# Side-chain chemistry at a minibinder interface with ArsC

A binder at this site on the bacterial arsenate reductase ArsC faced a mixed surface, with nonpolar side chains and exposed loop backbone lying beside charged groups that are costly to take out of water. All structures and outcomes described here reflected a computational model's assessment of the interface, and none was measured in the laboratory.

Target sequence: MPTGTQGSEAHHRPTVLFMCTGNSFRSQMAEAILRHLAGDRFEALSAGSHPAGFIHPLAVEALAGMGIPIGEQRSKSWDEFASRPIDAAITLCDHAAGQPCPDFPGAPLRAHWPLPDPGSAPGTDEDRLALAHQVARRLRRKIEGLIALDWSGDRGLLAERLRFLGEI

Starting 70-residue minibinder: MTVEEIKKEILRLLEKYEGEEFFRQQKIYFLQAEEYIRETGASDEKAKEAFEEYLRVLLFMLRRRGLKLQ

Binder helix 2 lay along the target loop around Phe54 and reached target Val60. Helix 3 crossed target Pro57 and Leu58 toward Asp125 and Glu126. Each step introduced mutations into the baseline, the best design up to that point.

## Helix 3 and the acidic rim

Next to the baseline, the I37Q+M61K variant was predicted to bind less well. Binder Ile37 had only grazed the target, and Gln37 made no steady contact. Binder Lys61 gave up methionine's packing on target Pro57 and paired with target Glu61, which lost its salt bridge to binder Arg65. Packing may thus have been sacrificed merely to exchange ion pairs.

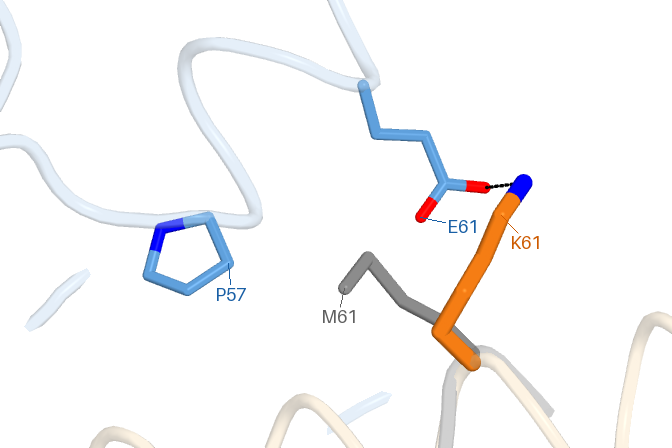
M61K near target Pro57 and Glu61, with the old side chain gray, the new one orange and target residues blue. In every panel, a dashed line is a polar contact in that particular model; the text goes by what most predictions agree on, which may be fewer bonds.

For R56F+F60H, binding was expected to be far weaker than the baseline's. Binder Phe56 touched target Asp125 but could not replace arginine's salt bridge. Binder His60 hydrogen-bonded to target Glu126 but lost phenylalanine's contacts with Leu58 and Leu129. Either loss could have contributed.

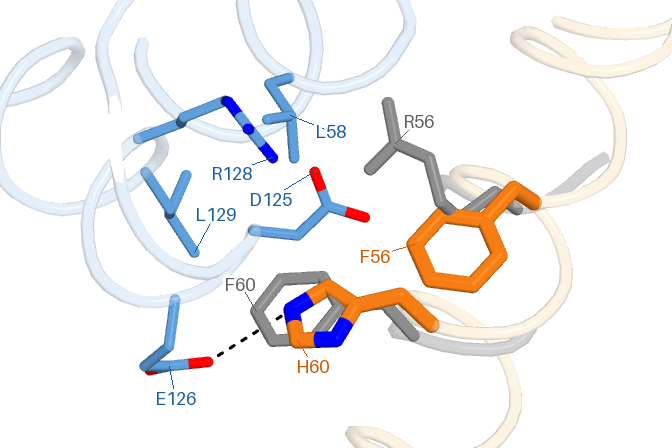
R56F+F60H beside target Leu58, Asp125, Glu126, Arg128 and Leu129.

With F22D+E53H, modelled binding decreased relative to the baseline. Binder His53 preserved the hydrogen bond to target His56. Binder Asp22, however, replaced a ring resting on target Val60 and Glu61 with a carboxylate near that same glutamate, suggesting lost packing compounded by repulsion.

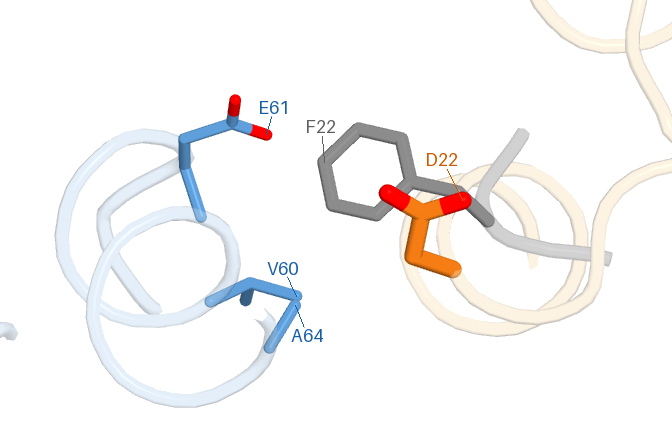
F22D beside target Val60, Glu61 and Ala64.

## The patch around target Pro57

Compared with the baseline, Q26H+V57L was predicted to bind about equally well. Binder His26 still lay against target Pro57 and Val60, and binder Leu57 retained valine's contacts with target His56, Pro57 and Leu58. The pair appeared tolerated but was not carried forward.

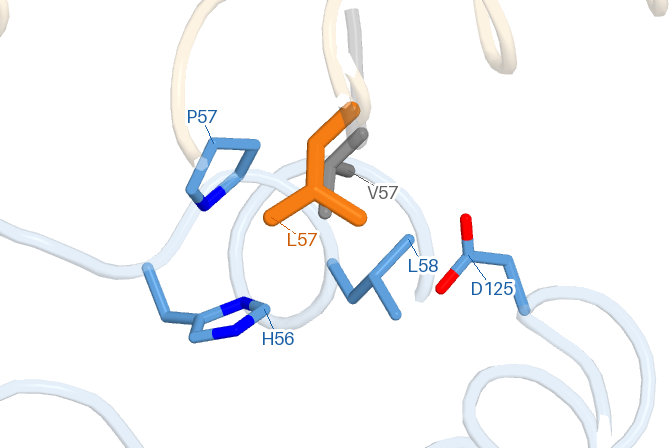
V57L beside target His56, Pro57, Leu58 and Asp125.

For E53D+M61V, expected binding was on par with that of the baseline, which was retained. The shorter binder Asp53 lost the hydrogen bond to target His56, and binder Val61 withdrew from target Pro57, only brushing Leu58 and Glu61. Neither original contact seemed essential.

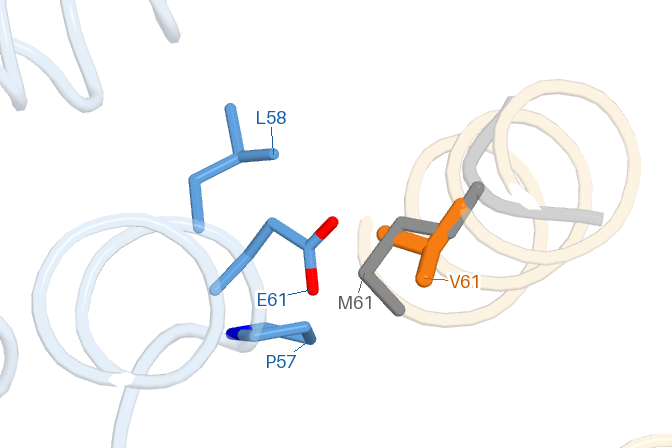
M61V beside target Pro57, Leu58 and Glu61.

With V57E+M61Q, predicted binding fell far below the baseline. Binder Glu57 kept valine's contacts and formed a salt bridge with target Arg128, but placed a charge against nonpolar residues and near target Asp125, probably at a cost. Binder Gln61 scarcely reached target Pro57, and binder Arg64 lost its pairing with target Glu126.

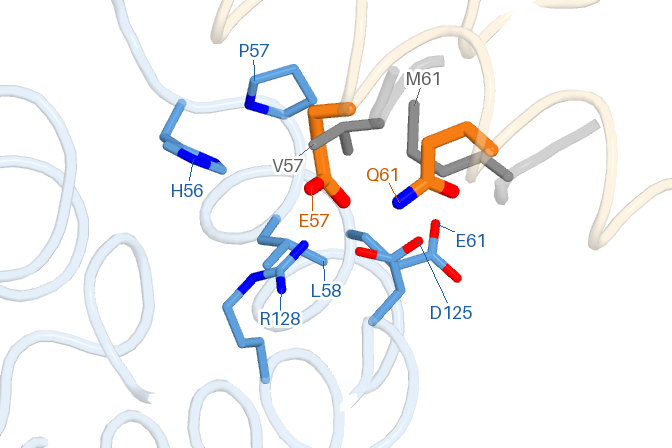
V57E+M61Q beside target Pro57, Leu58, Glu61, Asp125 and Arg128.

## The target loops and adjoining helices

Next to the baseline, Y29S+R65N was predicted to bind more weakly. Binder Tyr29 had covered target Ile55, Val60, Ile70 and Gly71 and hydrogen-bonded to the Gly71 backbone, whereas serine only grazed Ile55. Binder Asn65 lost arginine's salt bridge to target Glu61, so the two effects could not be separated.

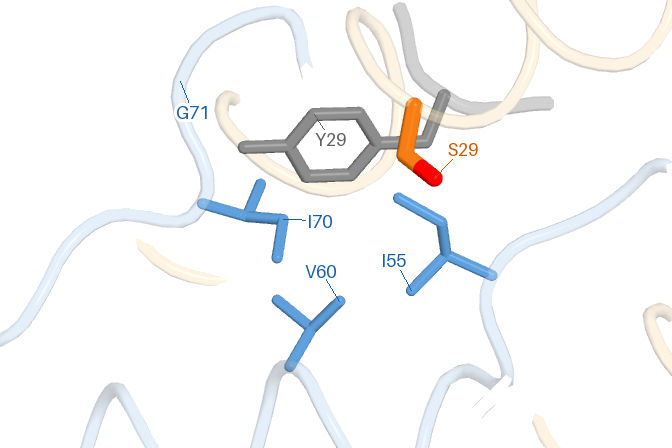
Y29S beside target Ile55, Val60, Ile70 and Gly71.

For A33S+R56Q, binding was expected to be weaker than the baseline's. Binder Ser33 still met target Phe54, although its hydroxyl may have suited the ring less than alanine's methyl group. Binder Gln56 escaped the like charge of target Arg128 but surrendered the salt bridge to Asp125.

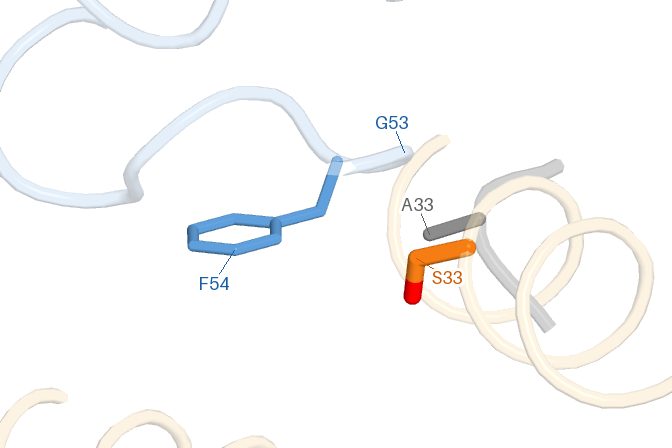
A33S beside target Gly53 and Phe54.

With A33Y+M61K, computed binding dropped sharply from the baseline. Binder Tyr33 remained on target Phe54 while binder Ala50 lost contact with it, possibly through crowding. Binder Lys61 traded packing on target Pro57 for a hydrogen bond to its backbone and contact with Glu61. Binder Phe22 and Gln26 also parted from target Glu61 and Pro57, respectively.

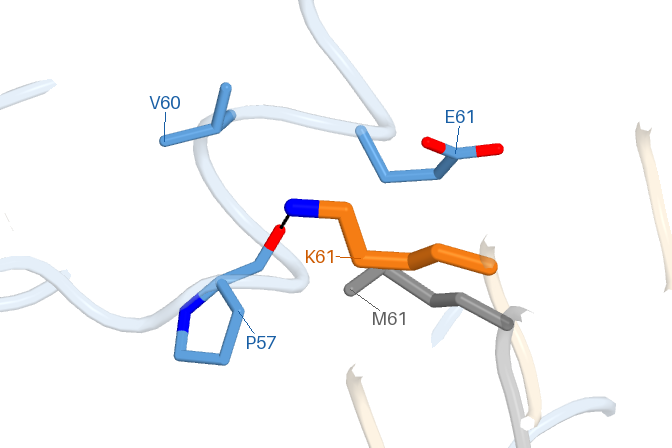
M61K beside target Pro57, Val60 and Glu61.

Compared with the baseline, Y54S+F60R was predicted to bind far less well. The mutations removed the binder rings that had rested on target Pro57 and between target Leu58 and Leu129. The variant could not be placed reliably on ArsC, so lost nonpolar packing remained an inference from the old contacts.

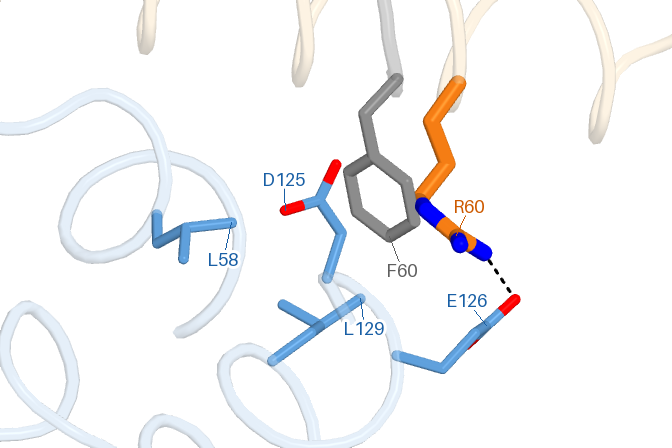
F60R with target Leu58, Asp125, Glu126 and Leu129.

For V57E+M61F, expected binding was much weaker than the baseline's. Binder Phe61 extended methionine's contact with target Pro57 to Leu58 and Glu61, but binder Glu57 lost target Leu58 and again approached Asp125. Similar outcomes with two different partner mutations implicated the glutamate, without isolating it.

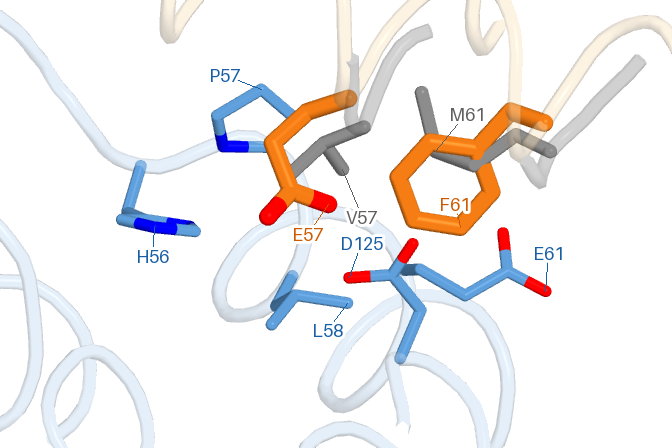
V57E+M61F beside target His56, Pro57, Leu58, Glu61 and Asp125.

## Aromatic contacts across both binder helices

With Y36F+R56N, predicted binding increased, and this variant became the baseline. Binder Phe36 kept tyrosine's contacts with target Pro51 and Gly53 and added Ala52, perhaps settling closer without the hydroxyl. Binder Asn56 lost both the salt bridge to target Asp125 and the proximity to Arg128. Neither mutation could be credited alone.

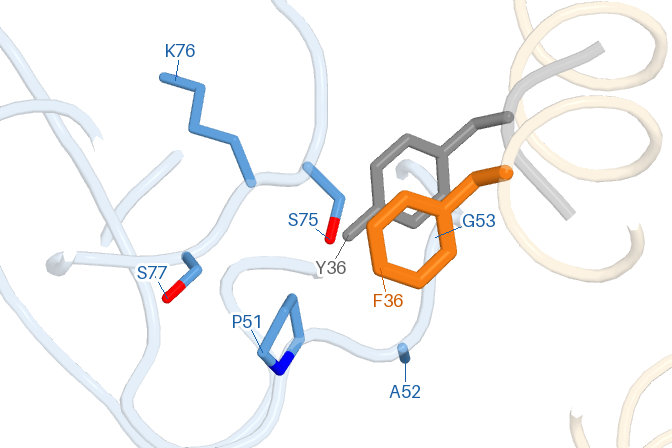
Y36F beside target Pro51, Ala52, Gly53 and Ser75 to Ser77.

Next to the new baseline, F51A+Y54H was predicted to bind far more weakly. Binder Phe51 and Tyr54 had both leaned on target Phe54. Alanine made no steady contact, and histidine kept only target Pro57, while binder Phe36 lost target Ala52. Uncovering the target's aromatic ring was a plausible cause.

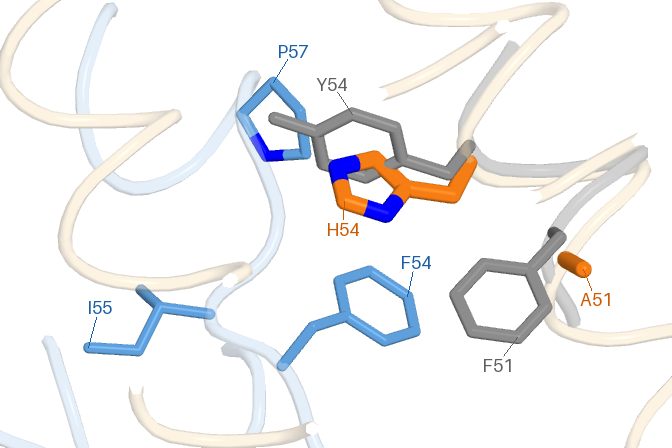
F51A+Y54H beside target Phe54, Ile55 and Pro57.

For Y54F+F60V, binding was expected to be much weaker than the baseline's. No reliable arrangement of the complex emerged, leaving the new contacts unknown. Binder Val60 may have been too short to span target Leu58 and Leu129, although loss of the binder Tyr54 hydroxyl could also have mattered.

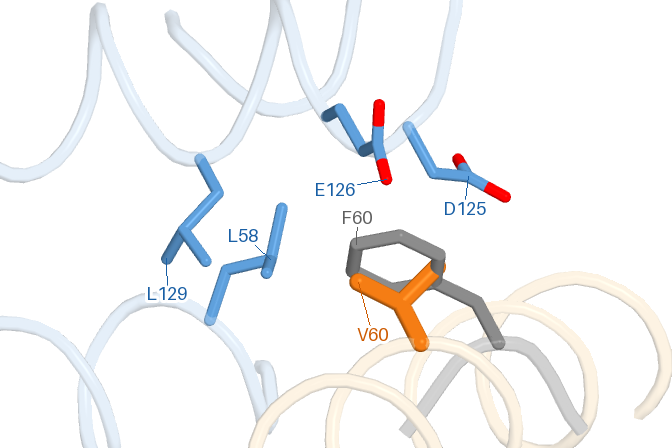
F60V with target Leu58, Asp125, Glu126 and Leu129.

## The polar margins and central patch

With Q32K+N56R, modelled binding rose above the baseline, and both mutations were carried forward. Binder Gln32 had skimmed target Gly53, Ile55, Gln73 and Arg74, whereas lysine brushed only Gly53, which explained little. Restored binder Arg56 paired with target Asp125 despite nearby Arg128, and binder Leu58 and Met61 gained packing on target Pro57. These gains may have outweighed contacts lost by binder Gln26 and Phe60.

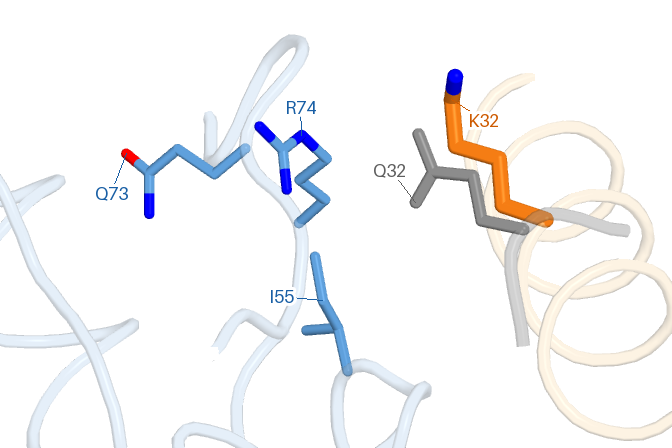
Q32K with target Ile55, Gln73 and Arg74.

Compared with this baseline, F22Y+V57M was predicted to bind less well. Both residues kept their earlier contacts, with binder Tyr22 adding a hydrogen bond to the target Pro57 backbone and binder Met57 reaching target Asp125. Yet binder Leu58 and Met61 came off target Pro57, suggesting that the larger side chains disturbed neighboring packing.

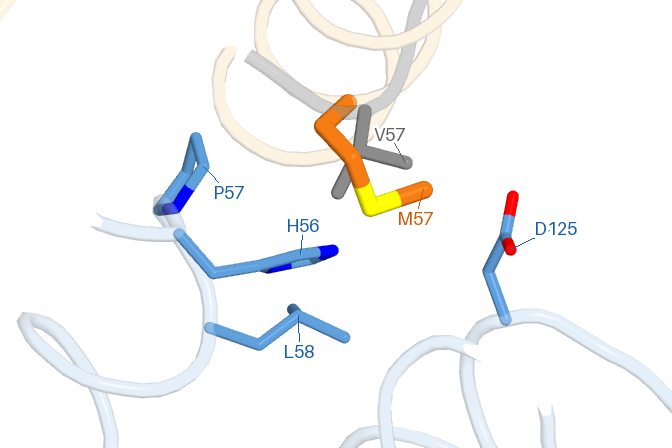
V57M beside target His56, Pro57, Leu58 and Asp125.

For R56E+R64E, expected binding was weaker than the baseline's. Binder Arg56 had paired with target Asp125, and binder Arg64 with target Glu61 and Glu126 while resting on Leu129. The glutamates lost these interactions and faced target Asp125 and Glu126, presumably turning attraction into repulsion.

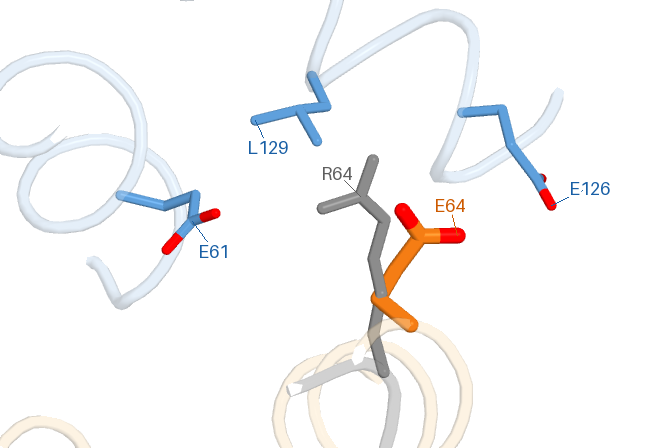
R64E beside target Glu61, Glu126 and Leu129.

## The whole interface

The best design came from the Q32K+N56R step and differed from the start only by Q32K+Y36F. It was predicted to bind far better than the starting design, and its interface was modelled with confidence.

Final sequence: MTVEEIKKEILRLLEKYEGEEFFRQQKIYFLKAEEFIRETGASDEKAKEAFEEYLRVLLFMLRRRGLKLQ

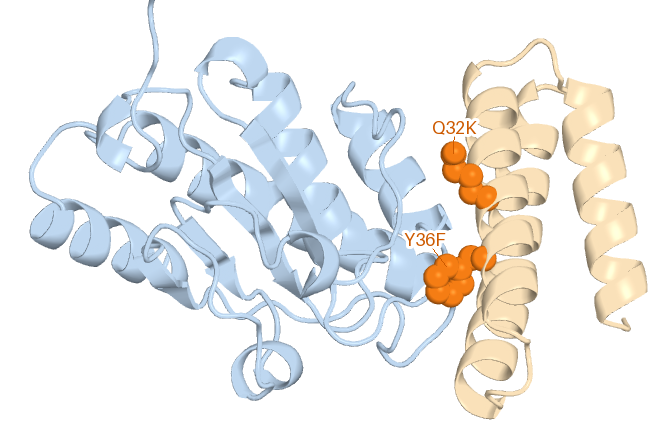
The final complex, with the target pale blue, the binder pale orange and the Q32K+Y36F side chains as orange spheres.

The predictions favored a nonpolar center edged with positive charge, although paired mutations left individual preferences tentative. On binder helix 2, they favored Phe22 on target Val60, Tyr29 reaching the target Gly71 backbone, a small Ala33 against target Phe54, and Phe36 along target Ala52 and Gly53. Binder Lys32 had no clear contact role.

On helix 3, they favored aromatic residues at binder positions 51 and 54 near target Phe54, valine or leucine at 57 over target Pro57, and Phe60 on target Leu58. Methionine or valine suited binder position 61, while binder Arg56, Arg64 and Arg65 matched target Asp125, Glu126 and Glu61. The predictions argued against carboxylates facing those acids, small or polar replacements for the interface rings, and extra polar contacts gained at the expense of nonpolar packing.